# Editing a minibinder against a PPOX class F420-dependent oxidoreductase

The target is a PPOX class F420-dependent oxidoreductase from the Terrabacteria group.

Target sequence: MSEADKSTGETPAARVDPPSSHVDLLERPIFAHLATVRPDGWPLSNPMWFLWEPGEGVIKLTHTTARHTYGNLQREPRVALSMADPEDPYRYLQVRGVVEAVERDPVGAFYQVLQLRYRGHASEVKDRDVRVVLTVRPVAFRAWPRETVPRG

Starting binder: SKQFPRDLGYALRVLGEVLKIFVKEYEKSGGNLSKKQWEKFLKNLKLALTLIKEAFELGIKEAEKERRRRRQ

Predicted structure:
């Protein structure tokens, strides 16, 4: 009974930590597949660059207000992310999260953080007027393969 | 508004990454960077400094807009 409030009451201040076995998949510049829900209820999945912010416990992505994904997030902020190890596709991390902020990137500076991280160079951002930063707060992580700890 | 600190923070991160990449390449080459590596660094540095400048310009513009509103 002492743990009853932990199961559901953690969302506003929730600290959901990634499993240590797979935290490297958040730290490396690999692709994350972002899943969102369309207005008609069908899923949409897109490969995305991302940045893990361990101090805040959030995942940030660059996006534009001109894409269907942006409109989907305005309607339904619950999302999923999947990151697979590029050297072992059976090793991956699943994230269930909520988009808690959509903020303008009018200088394009966050986009350039990701550009350098993923491509090793920067270039001018031509779509600054519609560029945003999505902040995803994880509510659950699931790692594959699962830990080898026996069920007790 | 928190836009200015956010923009500046990201711009500073760009500068940090540009410098980190340069140091790694410099050490790897024993100080003998190619012309292309120098040009890449200078282009990325210019962009990083431009982002910082633009963050300040936007912040100043917003501050001037707020001052004009208050004087009415």
């Amino acid at each position: 009974m002492s743990e009853a409030d932990k199961s559901t009451g953690e969302t506003p201040a929730a600290r959901v930590d990634p499993p240590s076995s797979h935290v490297d998949l958040l730290e490396r510049p690999i692709f994350a597949h972002l899943a969102t829900v369309r207005p008609d209820g069908w899923p949409l999945s897109n490969p995305m660059w991302f940045l893990w912010e361990p101090g805040e416990g959030v995942i940030k992505l660059t996006h534009t207000t001109a894409r269907h994904t942006y409109g989907n997030l305005q309607r339904e902020p619950r999302v999923a992310l999947s990151m697979a190890d590029p050297e072992d596709p059976y090793r991956y991390l699943q994230v269930r999260g909520v988009v808690e902020a959509v903020e303008r990137d009018p200088v394009g500076a966050f986009y350039q953080v990701l550009q350098l991280r993923y491509r090793g160079h920067a270039s001018e951002v031509k779509d600054r007027d519609v560029r945003v930063v999505l902040t995803v707060r994880p509510v659950a992580f699931r790692a594959w393969p699962r830990e080898t700890v026996p069920r007790g | 508004s928190k836009q200015f600190p956010r923009d500046l923070g990201y711009a500073l991160r760009v500068l940090g990454e540009v410098l980190k990449i340069f140091v790694k390449e410099y050490e790897k080459s024993g100080g003998n960077l190619s012309k292309k590596q120098w040009e890449k660094f200078l282009k990325n540095l210019k962009l990083a400094l431009t982002l910082i400048k633009e963050a300040f310009e936007l912040g100043i513009k917003e501050a001037e807009k707020e001052r004009r509103r208050r004087r009415q």

All structures and binding outcomes here come from computational prediction, and none has been measured in an experiment.

## The Ala122 loop and the binder's first helix

The first design puts methionine in place of Leu47, on the binder's second helix, and the edit is predicted to be tolerated. Both side chains rest against the target's Gln112 and Ala122, so one flexible hydrophobic residue seems to do the job of the other. The starting sequence remains the working design.

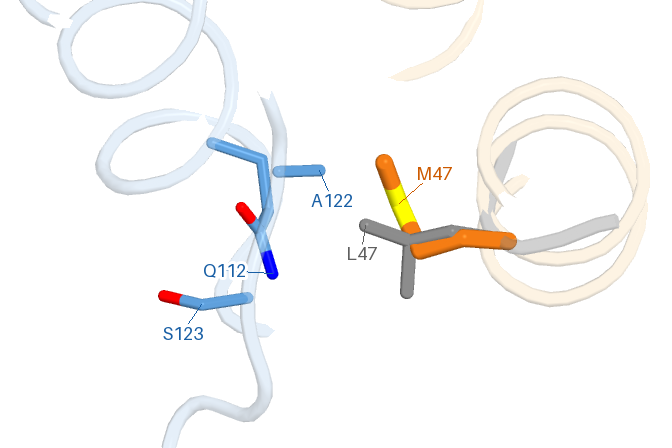
Methionine (orange) in place of Leu47 (gray), with the target's Gln112, Ala122 and Ser123 (blue). Only one of the repeated predictions is pictured each time, with dashes for its possible hydrogen bonds; the text follows the consensus of the predictions, so the two can differ.

Aspartate in place of Gln3, together with tyrosine in place of Ala11, both on the first helix, gives a far poorer predicted binder. Gln3 normally hydrogen-bonds to the backbone of the target's Arg104 and leans on Pro106, while Ala11 just grazes the target's Ala109. The edited binder cannot be placed reliably. A shorter, charged residue at 3 or a bulky ring at 11 could be responsible.

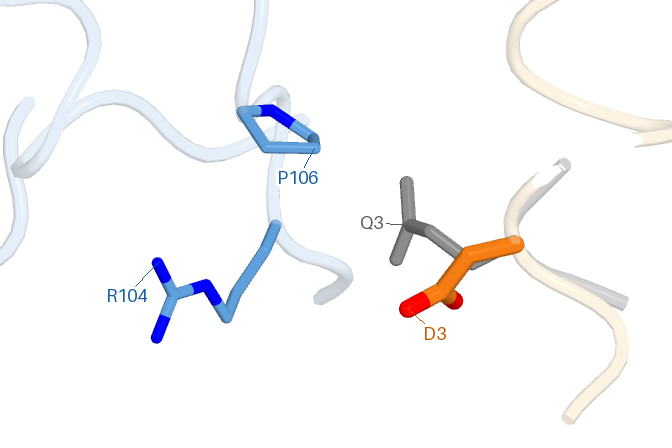
Aspartate in place of Gln3, with the target's Arg104 and Pro106.

With isoleucine in place of Val14, midway along the first helix, the design underperforms badly in silico. Valine sits against Gln112, Val113 and Leu116 of a target helix; isoleucine trades Leu116 for Ala109. Further off, the binder's Tyr10 gains the target's Val113, but its Gln3 loses the hydrogen bond and its Asp7 leaves the target's Pro106. One extra carbon appears to be enough to unseat the helix.

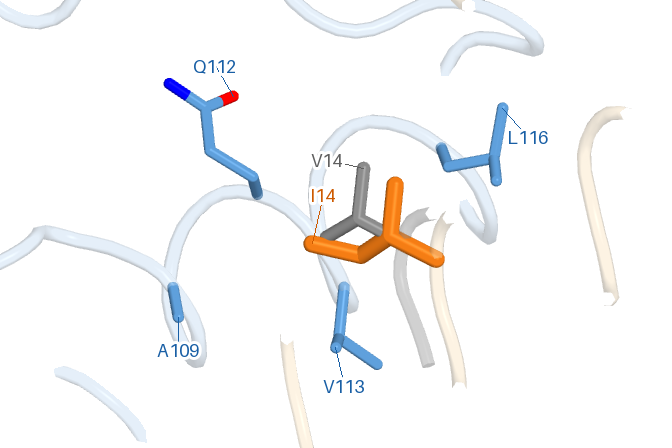
Isoleucine in place of Val14, with the target's Ala109, Gln112, Val113 and Leu116.

Asparagine in place of Asp7 and serine in place of Tyr10, a turn apart on the first helix, are together predicted to be severely damaging. Asp7 lies on the target's Pro106 and Val107, close to the similarly charged Asp105. Tyr10 covers the target's Ala109 and Phe110 and hydrogen-bonds to Lys60. No trustworthy arrangement emerges after the edits. Losing the ring is a plausible cause, though the two effects cannot be separated.

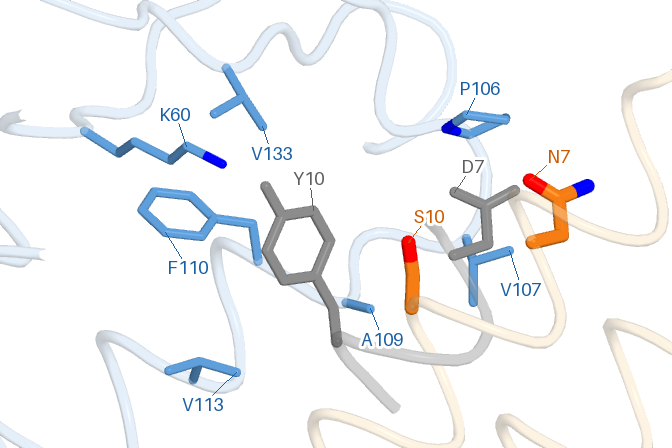
Asparagine in place of Asp7 and serine in place of Tyr10, with target residues including Lys60, Pro106, Val107 and Phe110.

## Val107 and the target helix

Glycine in place of Ala55, on the second helix, makes a poorer predicted binder. Either residue only brushes the target's Val107, and the binder's Glu17 and Ile21 actually gain contact with the target's Leu116. The contacts do not explain the loss; glycine's weak preference for helices might.

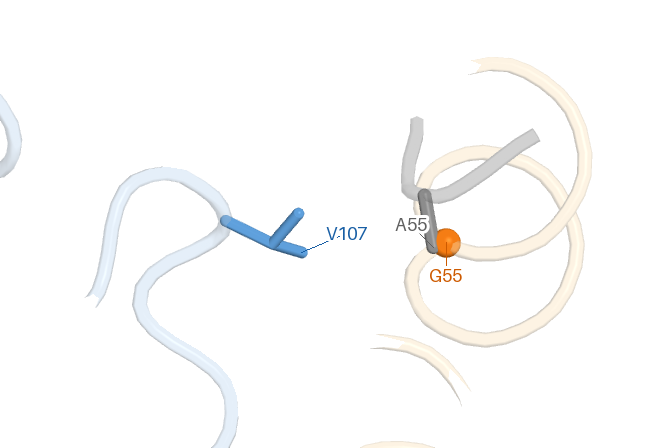
Glycine in place of Ala55, with the target's Val107.

Alanine in place of Val14 outperforms the working design in silico. Where valine presses on the target's Gln112, Val113 and Leu116, alanine only skims the latter two. The binder's Glu17 now reaches the target's Leu116 and forms a salt bridge with Arg117. Alanine, valine and isoleucine fall in order of size, which suggests that a small side chain lets the helices settle together more comfortably. Ala14 is carried forward in the new working design.

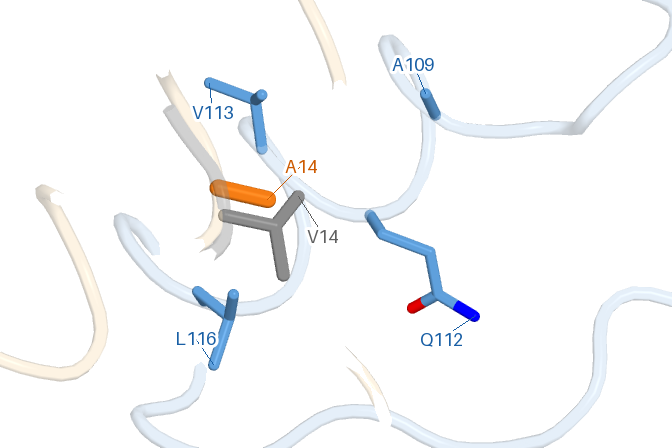
Alanine in place of Val14, with the target's Ala109, Gln112, Val113 and Leu116.

## Along the binder's second helix

The next design combines glutamate in place of Leu47 with glutamine in place of Glu54, and predicted binding is essentially unchanged. Leu47 now touches the target's Gln112, Ala122 and Ser123, of which glutamate keeps only Ala122. At 54, a salt bridge to the target's Arg128 becomes a hydrogen bond. Unless the effects cancel, neither a hydrophobe at 47 nor a charge at 54 is essential. Neither edit is kept.

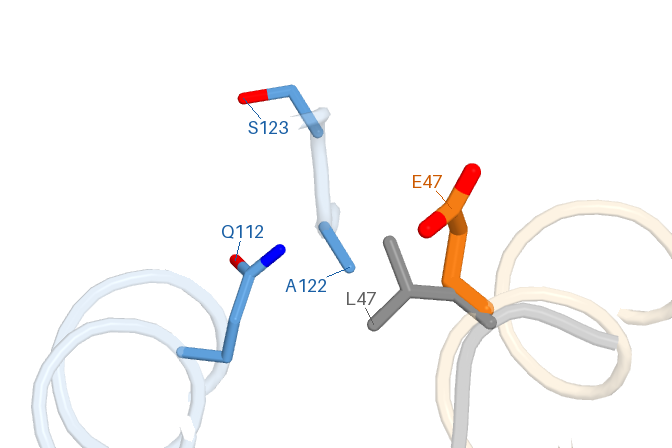
Glutamate in place of Leu47, with the target's Gln112, Ala122 and Ser123.

Methionine in place of Leu47, this time alongside Ala14, is again predicted to be tolerated. It holds the target's Ala122 but gives up Gln112 and Ser123, while the binder's Asn44 picks up the target's His121. These contacts seem interchangeable, and leucine stays.

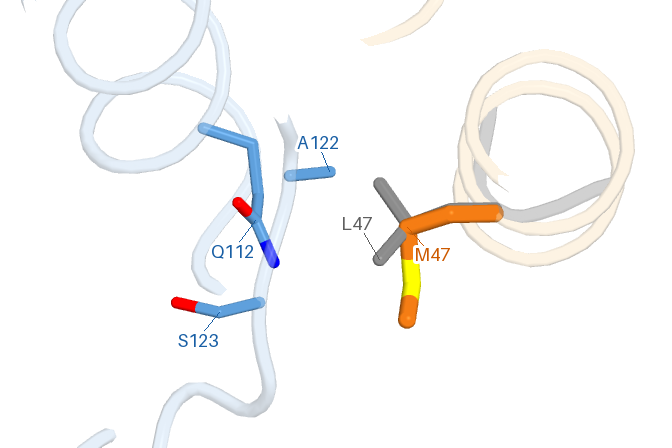
Methionine in place of Leu47, with the target's Gln112, Ala122 and Ser123.

Alanine in place of Arg67, near the end of the second helix, makes no real difference in silico. Neither residue engages the target consistently, so the interface has little to gain or lose here. The edit is not retained.

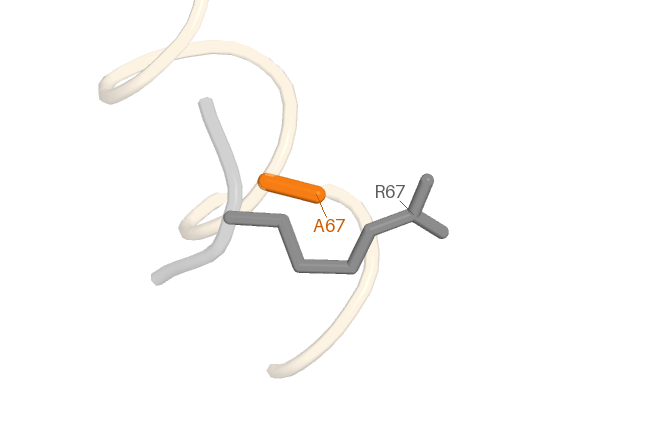
Alanine in place of Arg67, with no target residue near enough to be drawn.

## Around Gln112, Val113 and Leu116

Leucine in place of Glu17, on the first helix, performs on a par with the working design in silico. The salt bridge to the target's Arg117 disappears, and leucine lies on Val113 and Leu116 instead. The binder's Asn44 gains the target's His121, while its Ile21 slips off the target's Leu116. Hydrophobic contact apparently makes up for the ion pair, and the working design stands.

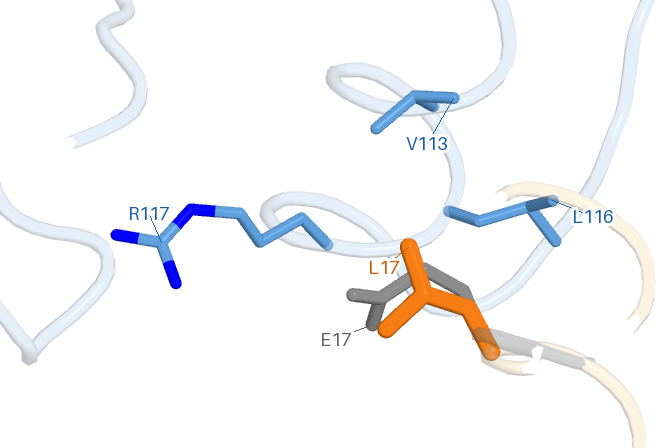
Leucine in place of Glu17, with the target's Val113, Leu116 and Arg117.

Leucine in place of Glu17, now joined by alanine in place of Leu51 on the second helix, yields a better predicted binder. Leu17 makes the same exchange as before. Leu51 bears on the target's Val107, Ala109 and Gln112, which alanine hardly reaches. On either side, the binder's Lys40 and Asn44 gain the target's His121 and its Glu54 gains Val107, although its Leu47 lets go of Gln112.

Since Leu17 alone is neutral, the gain points to Ala51, at least in combination with Leu17. As at position 14, removing bulk may let the rest of the helix seat better. Both edits join Ala14 in the working design.

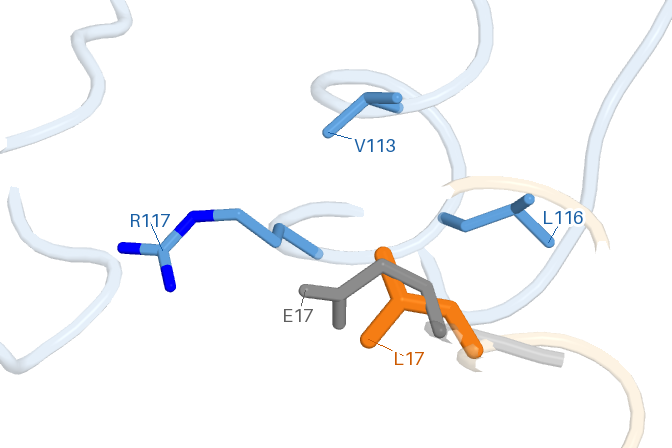
Leucine in place of Glu17, with the target's Val113, Leu116 and Arg117.

## The loops and strands flanking the target helix

Histidine in place of Asp7, paired with isoleucine in place of Asn44 on the second helix, is predicted to be damaging. Histidine stays on the target's Pro106 and Val107 and removes the charge near Asp105. Isoleucine still touches the target's Ala122, but cannot reproduce asparagine's hydrogen bond to its backbone, and it loses His121. The binder's Tyr10 and Leu47 find new partners, yet its Gln3 and Leu58 both leave the target's Pro106 loop. Either edit could be responsible, and both are dropped.

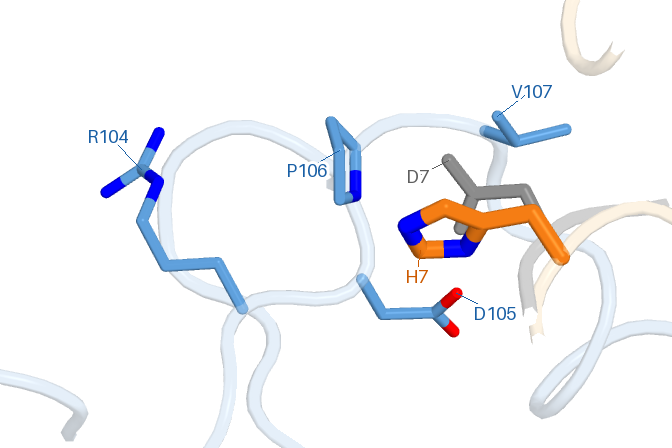
Histidine in place of Asp7, with the target's Arg104, Asp105, Pro106 and Val107.

A design with leucine in place of Tyr10 and tyrosine in place of Glu54 underperforms by a wide margin in silico. Leucine has no hydroxyl for the target's Lys60 and no ring to lay over Ala109 and Phe110, and tyrosine cannot form Glu54's salt bridge with the target's Arg128. The complex is too uncertain to read new contacts from. Both designs lacking Tyr10 fare this way, which suggests that it is an anchor, but each carries another edit.

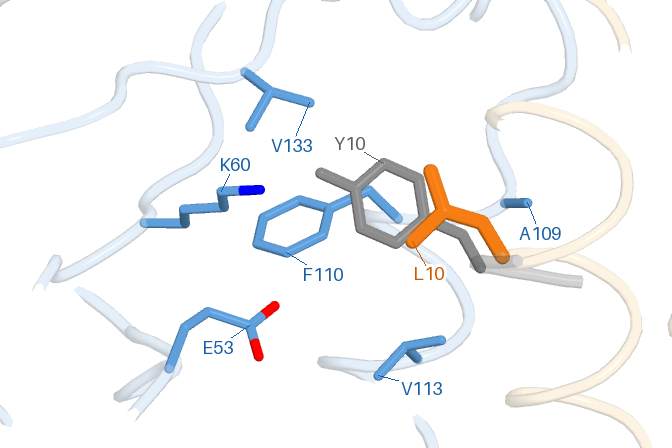
Leucine in place of Tyr10, with target residues including Lys60, Ala109 and Phe110.

Tryptophan in place of Asp7 plus phenylalanine in place of Asn44 produces a much poorer predicted binder. Tryptophan spreads over the target's Arg104, Asp105, Pro106 and Val133, leaving Val107. Phenylalanine keeps the target's His121 and Ala122 but lacks the backbone hydrogen bond. The binder's Gln3 loses its hold, and its Arg6 stops resting on the target's Glu103 and approaches the positively charged Lys60. The larger footprint at 7 seems to come at its neighbors' expense.

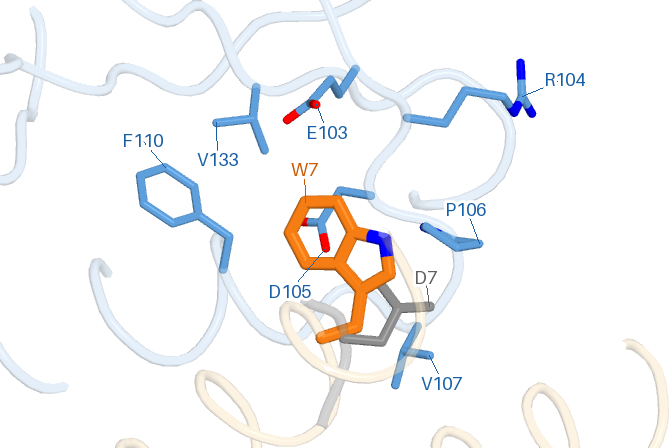
Tryptophan in place of Asp7, with target residues including Arg104, Asp105, Pro106 and Val133.

On its own, tryptophan in place of Asp7 also underperforms in silico, though less severely. It touches the target's Pro106 and Val107, as aspartate does, but the binder's Gln3 again detaches and its Arg6 again nears the target's Lys60. Any relief of the repulsion from the target's Asp105 is apparently outweighed by the ring's bulk. The comparison also implies that Phe44 adds damage when Trp7 is present. Asp7 stays.

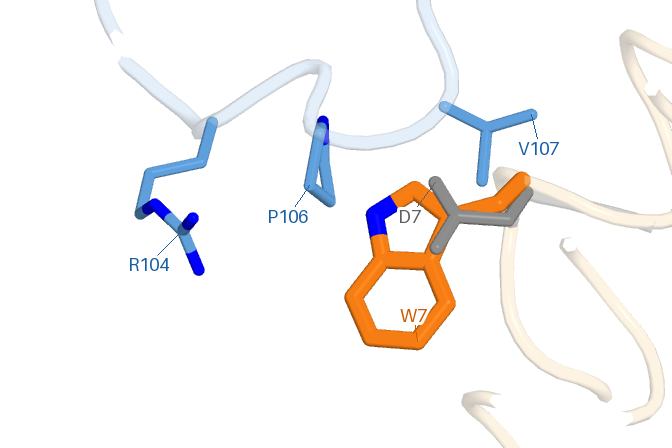
Tryptophan in place of Asp7, with the target's Arg104, Pro106 and Val107.

Isoleucine in place of Lys43 and threonine in place of Leu47, on the second helix, are predicted to be tolerated together. Position 43 makes only glancing contact with the target's Ala122 either way, and threonine preserves leucine's contacts with Ala122 and Ser123. The binder's Asn44 adds a hydrogen bond to the backbone of the target's Gly120, with no evident benefit. Position 47 again looks permissive, and the working design is unchanged.

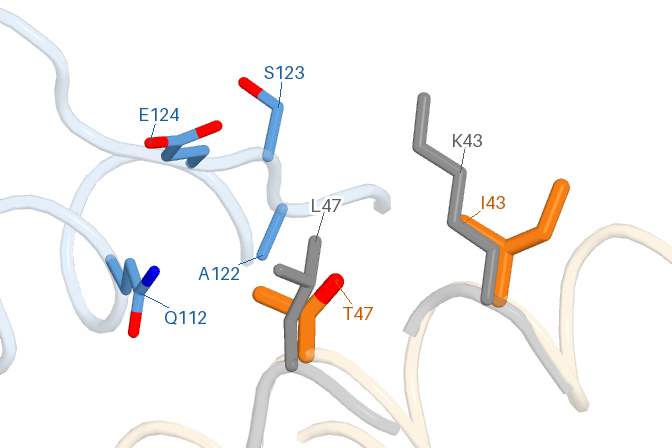
Threonine in place of Leu47 and isoleucine in place of Lys43, with the target's Gln112, Ala122, Ser123 and Glu124.

## Where the two helices meet the target

Lysine in place of Ala55 is predicted to be highly damaging. It makes fuller contact with the target's Val107, but the first helix appears to shift: the binder's Tyr10 gains the target's Glu53 and Val113, its Gln3 loses Arg104 and Pro106, and its Arg6 no longer rests on Glu103. A long, charged chain probably fits poorly here. With glycine also unfavorable, alanine seems to offer the useful balance of small size and helical stability, and it stays.

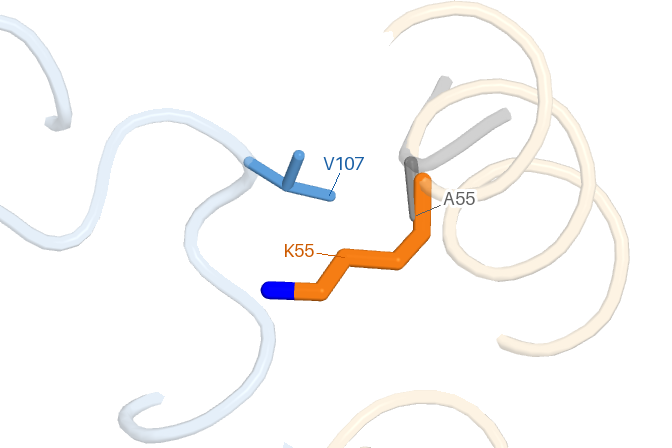
Lysine in place of Ala55, with the target's Val107.

Lysine in place of Arg6, with isoleucine in place of Ala11, makes a poorer predicted binder. Lysine keeps the salt bridge to the target's Glu103 but not arginine's snug fit against it. Isoleucine presses on the target's Ala109 where alanine only grazes it, and the binder's Asp7 comes off the target's Pro106. Crowding at 11 would also fit the earlier tyrosine result, though neither substitution is tested alone. The edits are set aside.

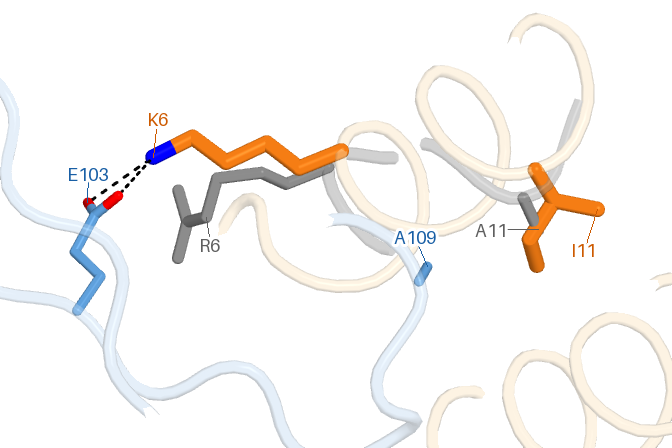
Lysine in place of Arg6 and isoleucine in place of Ala11, with the target's Glu103 and Ala109.

With methionine in place of Leu17, predicted binding holds level. Methionine retains the target's Val113 and Leu116 and extends to Arg117, while the binder's Arg13 gains the target's Val113. The added contact brings no clear advantage, so leucine remains.

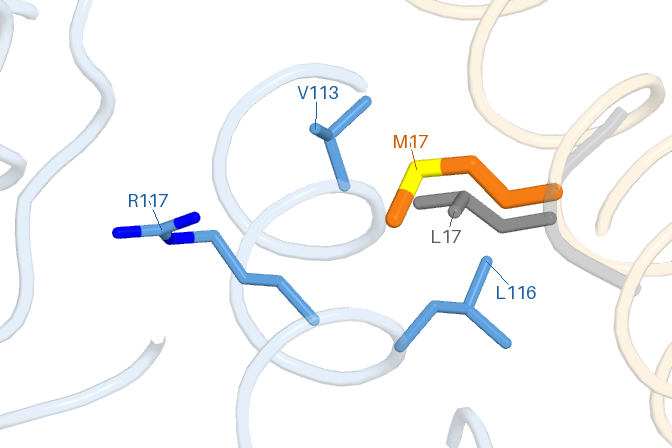
Methionine in place of Leu17, with the target's Val113, Leu116 and Arg117.

## What the target wants from a binder

The best design overall carries alanine in place of Val14, leucine in place of Glu17 and alanine in place of Leu51. It is a far better predicted binder than the start, and its interface is modelled with confidence.

Final binder: SKQFPRDLGYALRALGLVLKIFVKEYEKSGGNLSKKQWEKFLKNLKLALTAIKEAFELGIKEAEKERRRRRQ

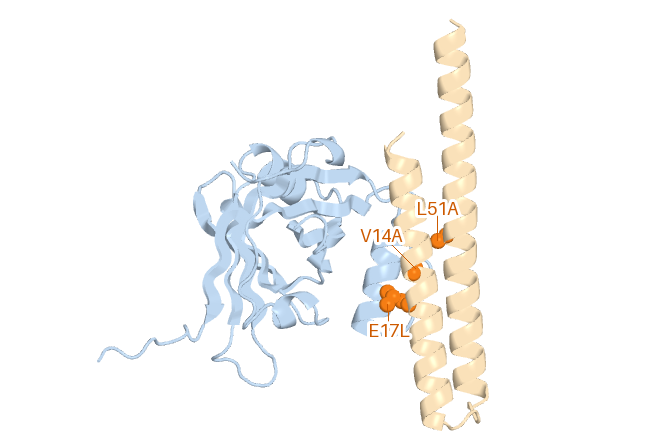
The final complex, with the target in pale blue, the binder in pale orange and the side chains that differ from the start as orange spheres.

The predictions favor small side chains facing the target's surface from Val107 to Leu116. Alanine is preferred at binder positions 14, 51 and 55 and, on less direct evidence, at 11.

Around these, the favored design keeps Tyr10 against the target's Ala109, Phe110 and Lys60. Its Gln3, Asp7 and Leu58 hold the target's Pro106 loop, and the backbone hydrogen bond from Gln3 is missing in many of the poorer predicted binders. The binder's Arg6, Arg13 and Glu54 pair with the target's Glu103, Glu53 and Arg128. At the other end, hydrophobic Leu17, Val18 and Ile21 cover the target's Leu116, and the binder's Asn44 bonds to the Ala122 backbone. Positions 17 and 47 accept several kinds of side chain, and 43 and 67 appear undemanding.

The predictions argue against bulk at binder positions 7, 14 and 55, against glycine at 55 and, more tentatively, against removing the ring at 10 or the amide at 44. On this target, a side chain that gains contact locally often dislodges others, and the modelled binding improves in the designs that make room.